Mutational analysis of a minibinder against a PepSY domain-containing protein

The target was a PepSY domain-containing protein from Bacillota, represented by a sequence that may be only one of its domains. Its site combined a helical surface with neighbouring strands and loops, where aliphatic side chains and tyrosines lay among asparagines and glutamines.

Target sequence: MKSMFVKGGIALALAAAFGVNAPVVDAASIVPVQPTVAVVDANHAAIVGANTLLNAFIQQHPKAAITEIAFDGEDGQIKYEVEGFDSTGKYELKYNYNTNQIGETKEGAYKVSLEKKAFDPTRILTPDAVVNFAFAQTKGQATSLNSWSVKNEKGRFVYDVEFGAANHQEIEVHVDAFTGELVSVKGVK

Starting binder, 87 residues: QSAARRAGLVSGGYATPEHQAVFYEVYEKNKDLDDDEAIKAKIRPVLREEFFRTNPPTPEGEEAFERAFAELERLFNLLMQLRRAKQ

The predicted pose of the binder on its target:
């Protein structure tokens, strides 16, 4: 009689949020350009702030669905925003790191049209993976990370990543938040 | 980890999503103290023990812990600001 063993179903979930998802870019990105230290450091701080503001939003609205997460580090100020909704309404939480001010606004009533704007923040691509991919699309022209946001744009969940470049130019890269597909690049010369 | 996913979209900074989850868990267990400094004093040793389960107790590790705690403390203070503004 052949001995059968049952492989235990105990998967050690590797909980580094970045490492939970498979590589997020396709073979078309096989020549990666490494982000500068300045971009990496700015995005590291951005992820910490966005993640904590998201947790604060969930504490305030435990049953809410999330519709937007944003970081804005432009003009020497660091700001964060989370938007979501539940049956009682649509809400926005804003935090300015420099002034140390946090505030909440009710933006409107619940509407069924909000449901298609919702996404699960644990299932989108990580901002560090997205920013690394987006930086490579700038062909070395990006000099700073200005901002990023993730929300529904015309039926598609998109990271909108903005970089600063020479001569006060800006580069915008749109990346599908679930697939990592490049949606658009603007401002690359 | 399921705890990391509940704590937010990604890990970044010196504090991980698991550290954030521990911070909030200890806060919730001690919020009846109604004294933010007393609550934070309860959090620090628990978070420190958790941090050093997976990090070496070197000078670099100690610095990383202090940065992680400062990150969480700053945003905790702001969440308390929001909570108090609603009262």
């Amino acid at each position: 009689m052949k001995s059968m063993f049952v492989k235990g179903g105990i998967a050690l979930a590797l909980a580094a949020a970045f490492g939970v998802n498979a590589p997020v870019v396709d073979a078309a990105s096989i020549v990666p350009v490494q982000p500068t230290v300045a971009v990496v450091d700015a995005n590291h701080a951005a992820i910490v702030g966005a993640n904590t503001l998201l947790n604060a939003f969930i504490q305030q609205h435990p049953k809410a669905a999330i519709t937007e997460i944003a970081f804005d580090g432009e003009d020497g100020q660091i700001k964060y925003e989370v938007e979501g909704f539940d049956s009682t309404g649509k809400y926005e939480l804003k935090y300015n790191y420099n002034t140390n001010q946090i505030g909440e606004t009710k933006e409107g009533a619940y509407k069924v049209s909000l449901e298609k704007k919702a996404f699960d923040p644990t299932r989108i691509l990580t901002p560090d993976a997205v920013v690394n991919f987006a930086f490579a699309q700038t062909k070395g022209q990006a000099t700073s990370l200005n901002s990023w946001s993730v929300k529904n744009e015309k039926g598609r969940f998109v990271y909108d990543v903005e970089f600063g470049a020479a001569n006060h130019q800006e580069i915008e890269v749109h990346v599908d938040a679930f697939t990592g597909e490049l949606v658009s690049v603007k401002g690359v010369k | 980890q399921s705890a990391a996913r509940r704590a937010g979209l990604v890990s970044g900074g010196y504090a991980t999503p698991e550290h954030q989850a521990v911070f909030y868990e200890v806060y919730e267990k001690n919020k009846d103290l109604d004294d933010d400094e007393a609550i934070k004093a309860k959090i620090r040793p628990v978070l420190r023990e958790e941090f050093f389960r997976t990090n070496p107790p070197t000078p670099e590790g100690e610095e990383a812990f202090e940065r992680a705690f400062a990150e969480l403390e700053r945003l905790f203070n702001l969440l308390m600001q929001l909570r108090r503004a609603k009262q």

Initially, a binder loop met target Asn51, Ile69 and Pro127, while the binder's helix 3 ran from target Val48 to Gln60 and Glu104. All structures and binding outcomes described here were predicted by computation, and none came from an experiment. Each design was made from, and compared with, the best so far, termed the parent.

1. Glutamine 20 was mutated to methionine, arginine 74 to glutamate and leucine 78 to phenylalanine. Gln20, in helix 1, had hydrogen-bonded to target Asn55; in helix 3, Arg74 had engaged target Tyr97 and Asn100, and Leu78 target Tyr95 and Ile102. Predicted binding was weaker. No reliable pose emerged, and lost hydrogen bonds, charge reversal or aromatic bulk could each have contributed.

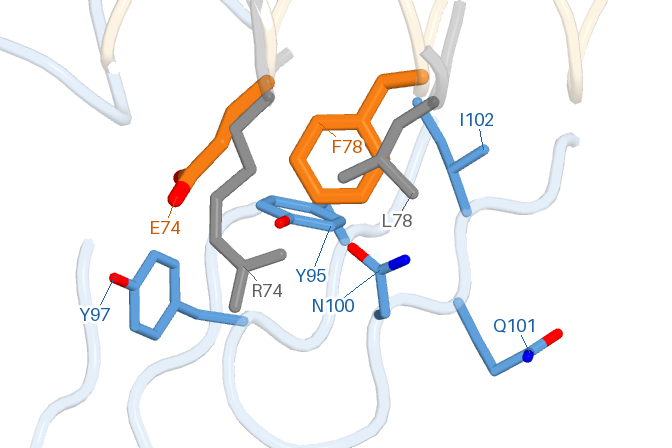
Leucine 78 to phenylalanine and arginine 74 to glutamate (old side chains gray, new orange), with target Tyr95, Tyr97, Asn100 and Ile102 in blue. Here and below, any dashes link polar atoms that lie close in one sampled model; a bond that most other predictions lack is treated as absent in the text.

2. Leucine 9 was mutated to tyrosine. This loop residue had rested against target Ile69 and Pro127, its backbone hydrogen-bonding to Asn51. Predicted affinity was essentially unchanged, and the parent was retained. In a shifted pose, Tyr9 lay against target Asn51 and binder Tyr14 hydrogen-bonded to target His44, perhaps offsetting the lost contacts.

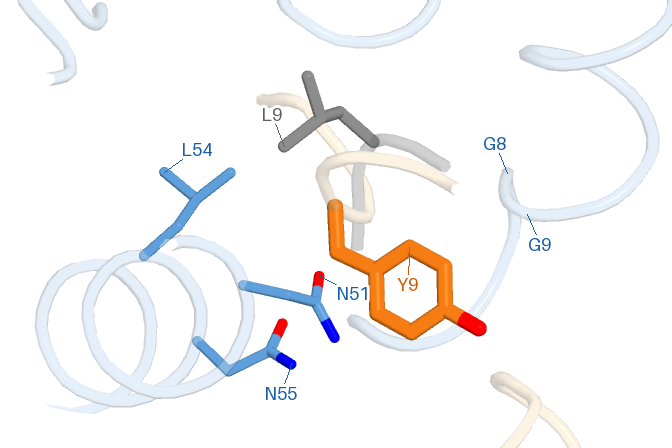
Leucine 9 to tyrosine, with target Asn51, Leu54 and Asn55.

3. Alanine 7 was mutated to asparagine, arginine 74 to isoleucine and leucine 82 to isoleucine. Loop residue Ala7 had grazed target Asn51 and Asn55, Arg74 had engaged target Tyr97 and Asn100, and Leu82, in helix 3, had nestled among target Gln60, Leu93 and Ile102. The design was inferior by the score and could not be placed with confidence. Isoleucine cannot replace arginine's side-chain hydrogen bond, and its branching near the backbone may have suited the helix poorly.

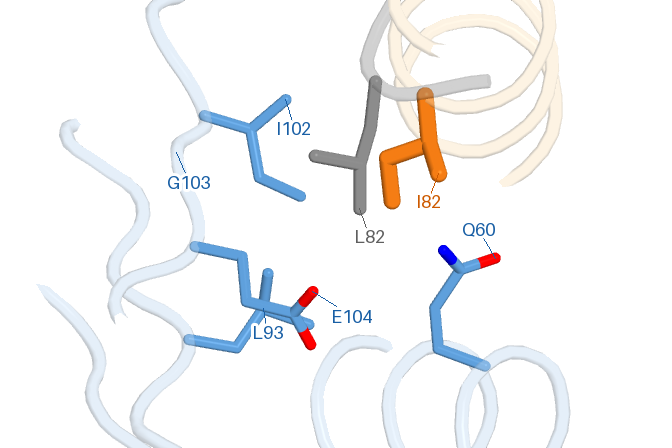
Leucine 82 to isoleucine, with target Gln60, Leu93 and Ile102.

4. Leucine 9 was mutated to tyrosine, serine 11 to leucine and asparagine 77 to aspartate. In the loop, Leu9 had contacted target Asn51, Ile69 and Pro127, and Ser11 had skimmed target Ile47; Asn77, in helix 3, had no persistent contact. Predicted binding was stronger, and this design became the parent. The pose shifted, seating Leu11 against target Ala50, Asn51, Leu54 and Pro127, and binder Val10 against target Thr122. Neither Tyr9 nor Asp77 held the target steadily, suggesting that Leu11 supplied a hydrophobic anchor, although this comparison did not isolate it.

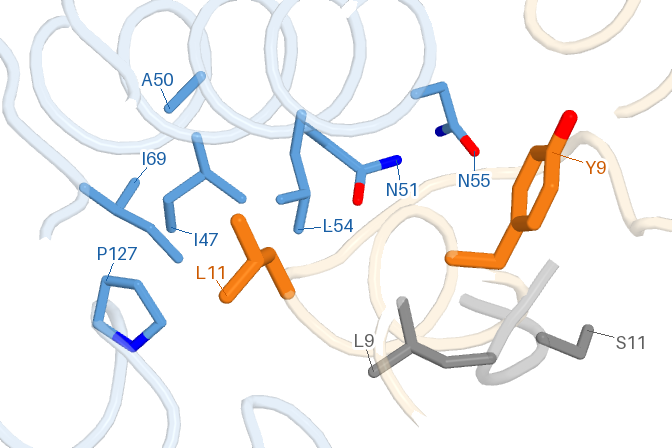
Serine 11 to leucine and leucine 9 to tyrosine, with target Ala50, Asn51, Leu54 and Pro127.

5. Leucine 82, which had sat among target Gln60, Leu93 and Ile102, was mutated to methionine. Predicted affinity was far lower, with no dependable pose. Both side chains are hydrophobic, so this patch probably required leucine's compact, branched shape over a longer, flexible one.

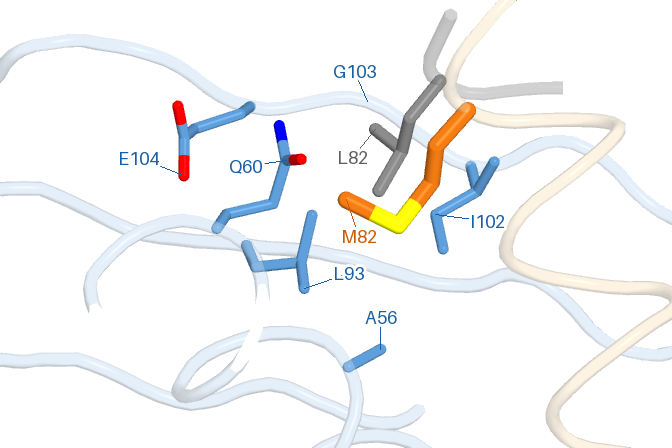
Leucine 82 to methionine, with target Gln60, Leu93 and Ile102.

6. Glycine 8, whose backbone had hydrogen-bonded to target Asn51 and Asn55, was mutated to serine. The design proved superior by the score and was carried forward. Ser8 kept those bonds, and the backbones of binder Val10 and Leu11 now also bonded to target Asn51. Being less flexible than glycine, serine may have steadied the loop around this amide.

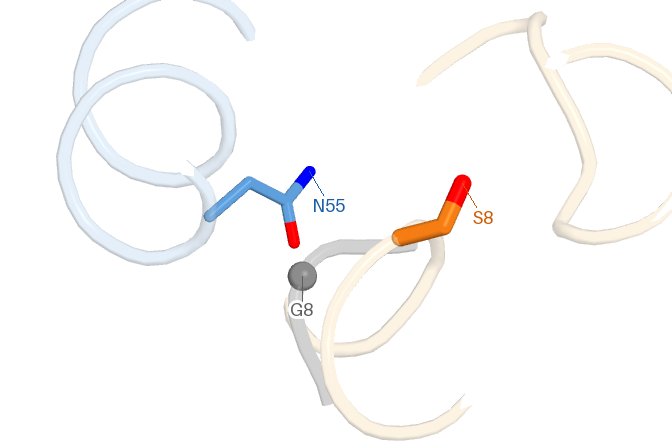
Glycine 8 to serine, with target Asn55.

7. Lysine 86, near the end of helix 3, was mutated to tyrosine. The lysine had only brushed target Gln60. Predicted binding was much weaker, and the binder's placement became uncertain. So faint a contact did not explain the loss, though a positive charge near target Glu104 may have mattered.

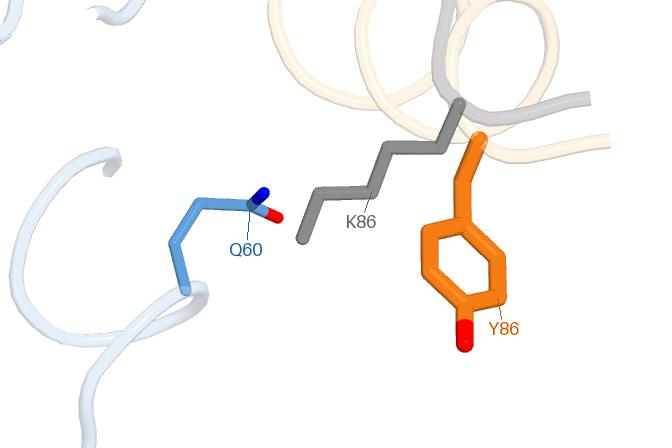
Lysine 86 to tyrosine, with target Gln60.

8. Phenylalanine 69, a helix 3 residue without a lasting target contact, was mutated to leucine. Predicted affinity was higher, and the mutation was kept. Leu69 likewise stayed off the target, but binder Tyr14 met target Val48, binder Tyr24 met target Gln59, and binder Gln81 hydrogen-bonded to the backbone of target Ile102. The benefit was presumably indirect, through the binder's own packing.

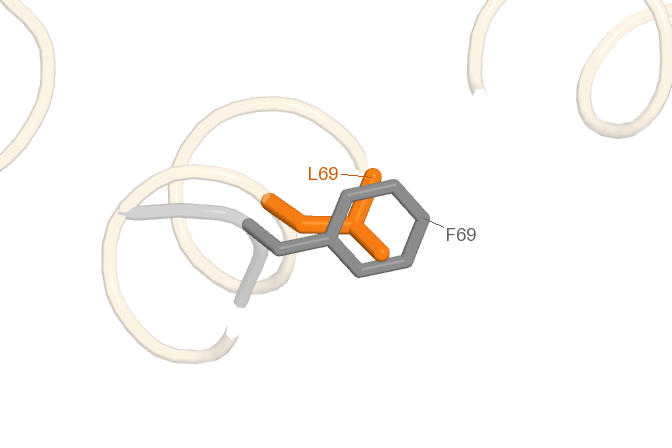
Phenylalanine 69 to leucine, with no target residue near enough to draw.

9. Alanine 4 was mutated to leucine, glutamine 81 to glutamate and leucine 82 to proline. Loop residue Ala4 had grazed target Ile58 and Gln59, Gln81 had bonded to the backbone of target Asn100 and Ile102, and Leu82 had contacted target Gln60, Leu93 and Ile102. By the score, the design was far inferior, and it yielded no trustworthy pose. Proline may have distorted helix 3, and charged glutamate cannot donate hydrogen bonds as glutamine does, but the effects were not separated.

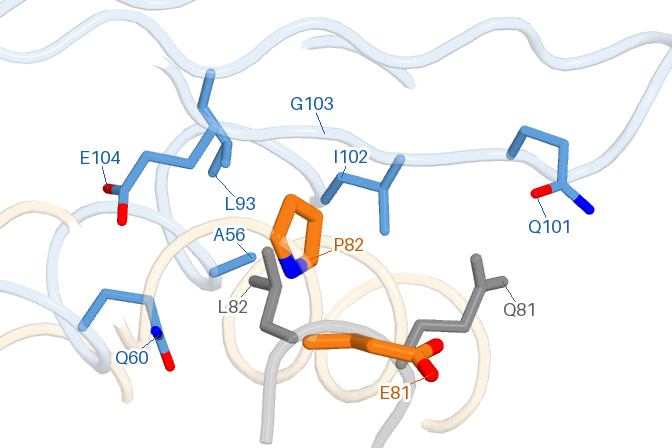
Leucine 82 to proline and glutamine 81 to glutamate, with target Gln60, Leu93 and Ile102.

10. Tyrosine 24 was mutated to leucine, tyrosine 27 to histidine and lysine 86 to tyrosine. In helix 1, Tyr24 had leaned on target Gln59 and Tyr27 had no consistent contact; Lys86 had lightly touched target Gln60 and Glu104. Predicted binding was far weaker, without a well-defined pose. Given design 7, Tyr86 alone could have accounted for this.

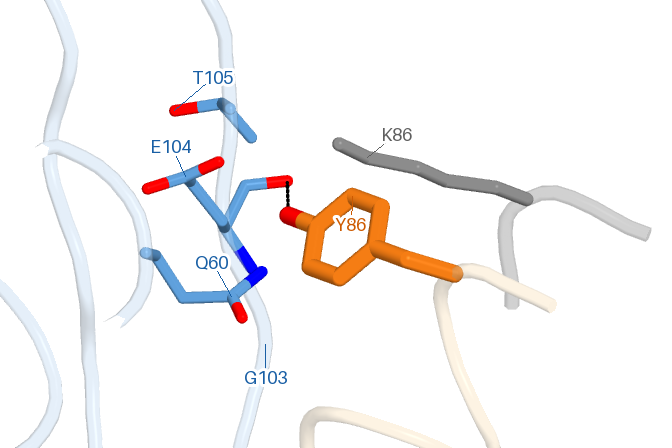
Lysine 86 to tyrosine, with target Gln60 and Glu104.

11. Valine 46, in helix 2 and without sustained target contact, was mutated to alanine. Stronger predicted binding made this the new parent. Ala46 also remained outside the interface, while binder Lys86 gained a hydrogen bond to target Gln60 and binder Ser8 lost its bond to target Asn55. This exchange did not clearly explain the gain; the smaller side chain may have let the helices settle differently.

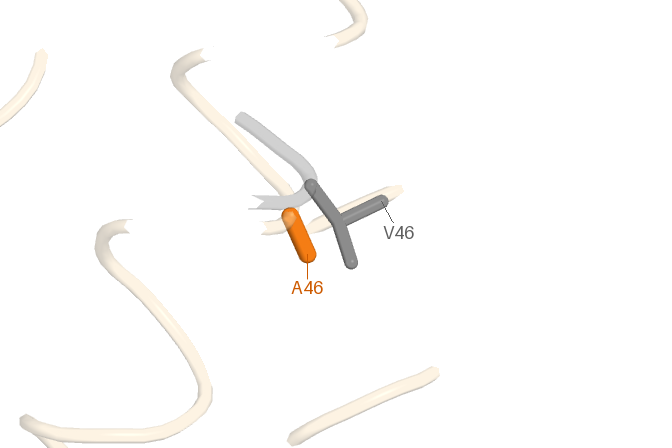
Valine 46 to alanine, with no target residue near enough to draw.

12. Serine 8 was mutated to glycine, valine 10 to isoleucine and leucine 78 to valine. Ser8 had bonded to target Asn51, Val10 had contacted target Leu54, Pro121 and Thr122, and Leu78 had covered target Tyr95 and Ile102. Predicted affinity was much lower. Ile10 and Val78 kept those partners, Val78 adding target Thr52, but Gly8 lost its backbone bond. Binder Arg74 traded its bond to target Asn100, now taken by binder Asp77, for one to the backbone of target Tyr97, and binder Tyr24 and Lys86 lost their contacts. A looser loop and a reseated helix 3 were both plausible causes.

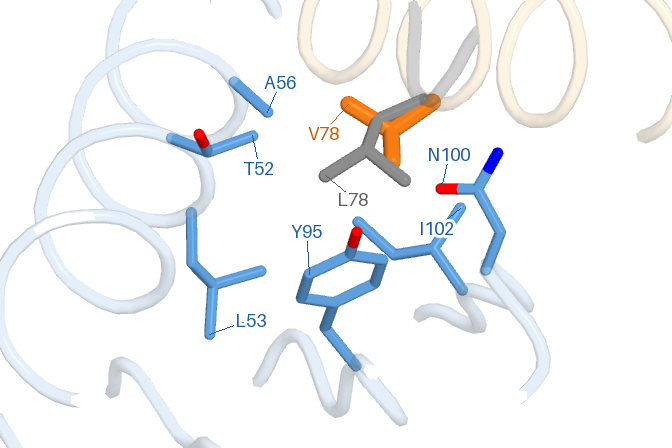
Leucine 78 to valine, with target Thr52, Tyr95 and Ile102.

13. Leucine 11 was mutated to serine. It had fitted against target Ala50, Asn51, Leu54, Ile69 and Pro127, with a backbone bond to Asn51. The result was inferior by the score. Ser11 made no stable contact, and in the shifted pose binder Val10 left target Pro121 and Thr122 while binder Lys86 lost its bond to target Gln60. This single reversal supported Leu11 as the loop's anchor.

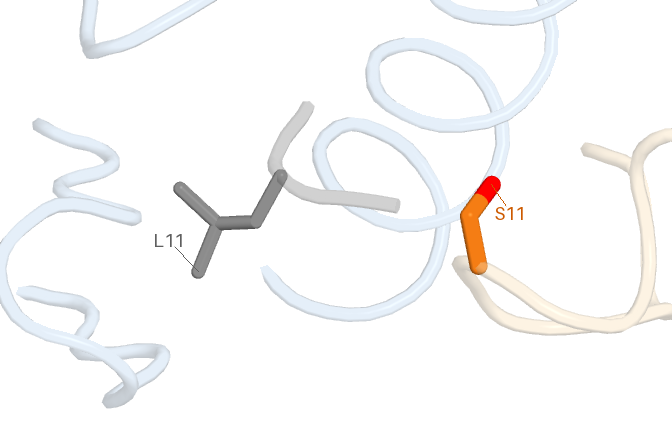
Leucine 11 to serine, with no target residue near enough to draw.

14. Tyrosine 24, which had rested on target Gln59, was mutated to phenylalanine. Predicted binding was comparable, and the parent stood. Phe24 kept that contact, suggesting that the hydroxyl was dispensable, although the pose shifted and binder Val10 and Lys86 lost the same contacts as in design 13.

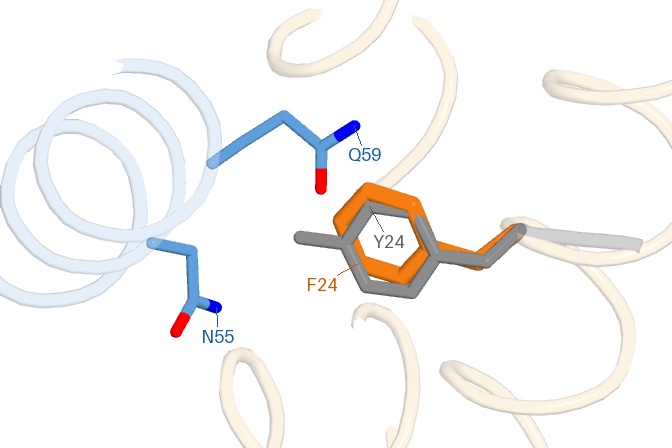
Tyrosine 24 to phenylalanine, with target Asn55 and Gln59.

15. Lysine 86, which had hydrogen-bonded to target Gln60, was mutated to arginine. The design was about level by the score and was not adopted. Arg86 instead formed a salt bridge with target Glu104, so either long, positively charged side chain appeared to suit this edge of the site.

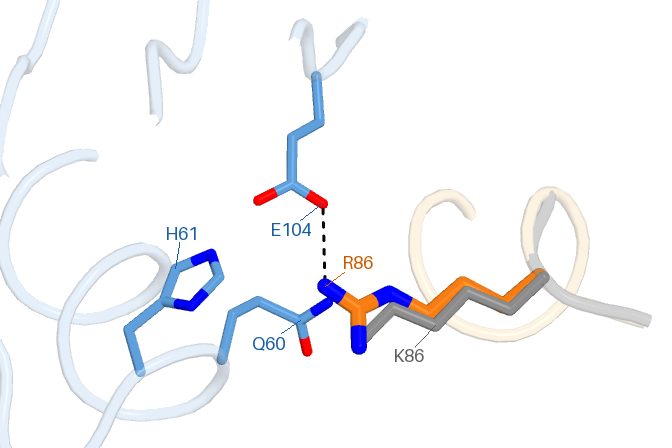
Lysine 86 to arginine, with target Gln60 and Glu104.

The best overall was design 11, with predicted binding far stronger than that of the starting binder. It carried the new residues Ser8, Tyr9, Leu11, Ala46, Leu69 and Asp77.

Final sequence: QSAARRASYVLGGYATPEHQAVFYEVYEKNKDLDDDEAIKAKIRPALREEFFRTNPPTPEGEEAFERALAELERLFDLLMQLRRAKQ

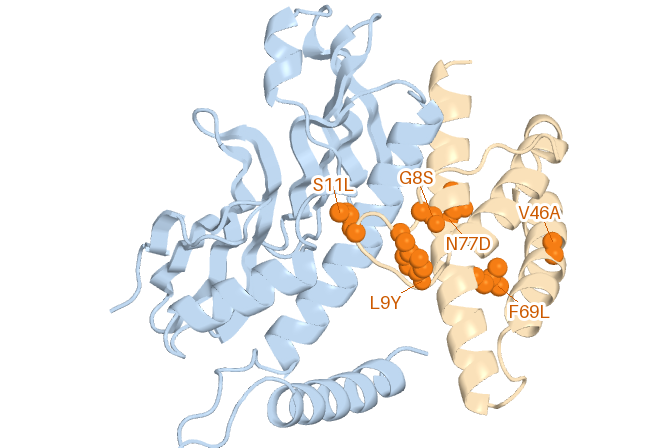
The final complex, with the target pale blue, the binder pale orange and side chains differing from the start as orange spheres.

The predictions favored a binder that held this target with both a loop and a helix. In the loop, they favored Ser8 over glycine, backbone hydrogen bonds around target Asn51, and hydrophobic Leu11 against target Ala50, Leu54, Ile69 and Pro127, with Val10 beside target Pro121 and Thr122. Along helix 3, the preferred design laid Leu75, Leu78, Leu79 and Leu82 across the target's helix and strands, flanked by the hydrogen-bond donors Arg74 and Gln81 near target Asn100. Lysine or arginine served at binder position 86, and tyrosine or phenylalanine at 24, while smaller side chains were favored off the interface at 46 and 69.

The predictions disfavored serine at binder position 11, methionine at 82 and tyrosine at 86. Replacements of Arg74, Leu78 and Gln81, like isoleucine or proline at 82, appeared only in inferior combinations, so their individual costs remained uncertain.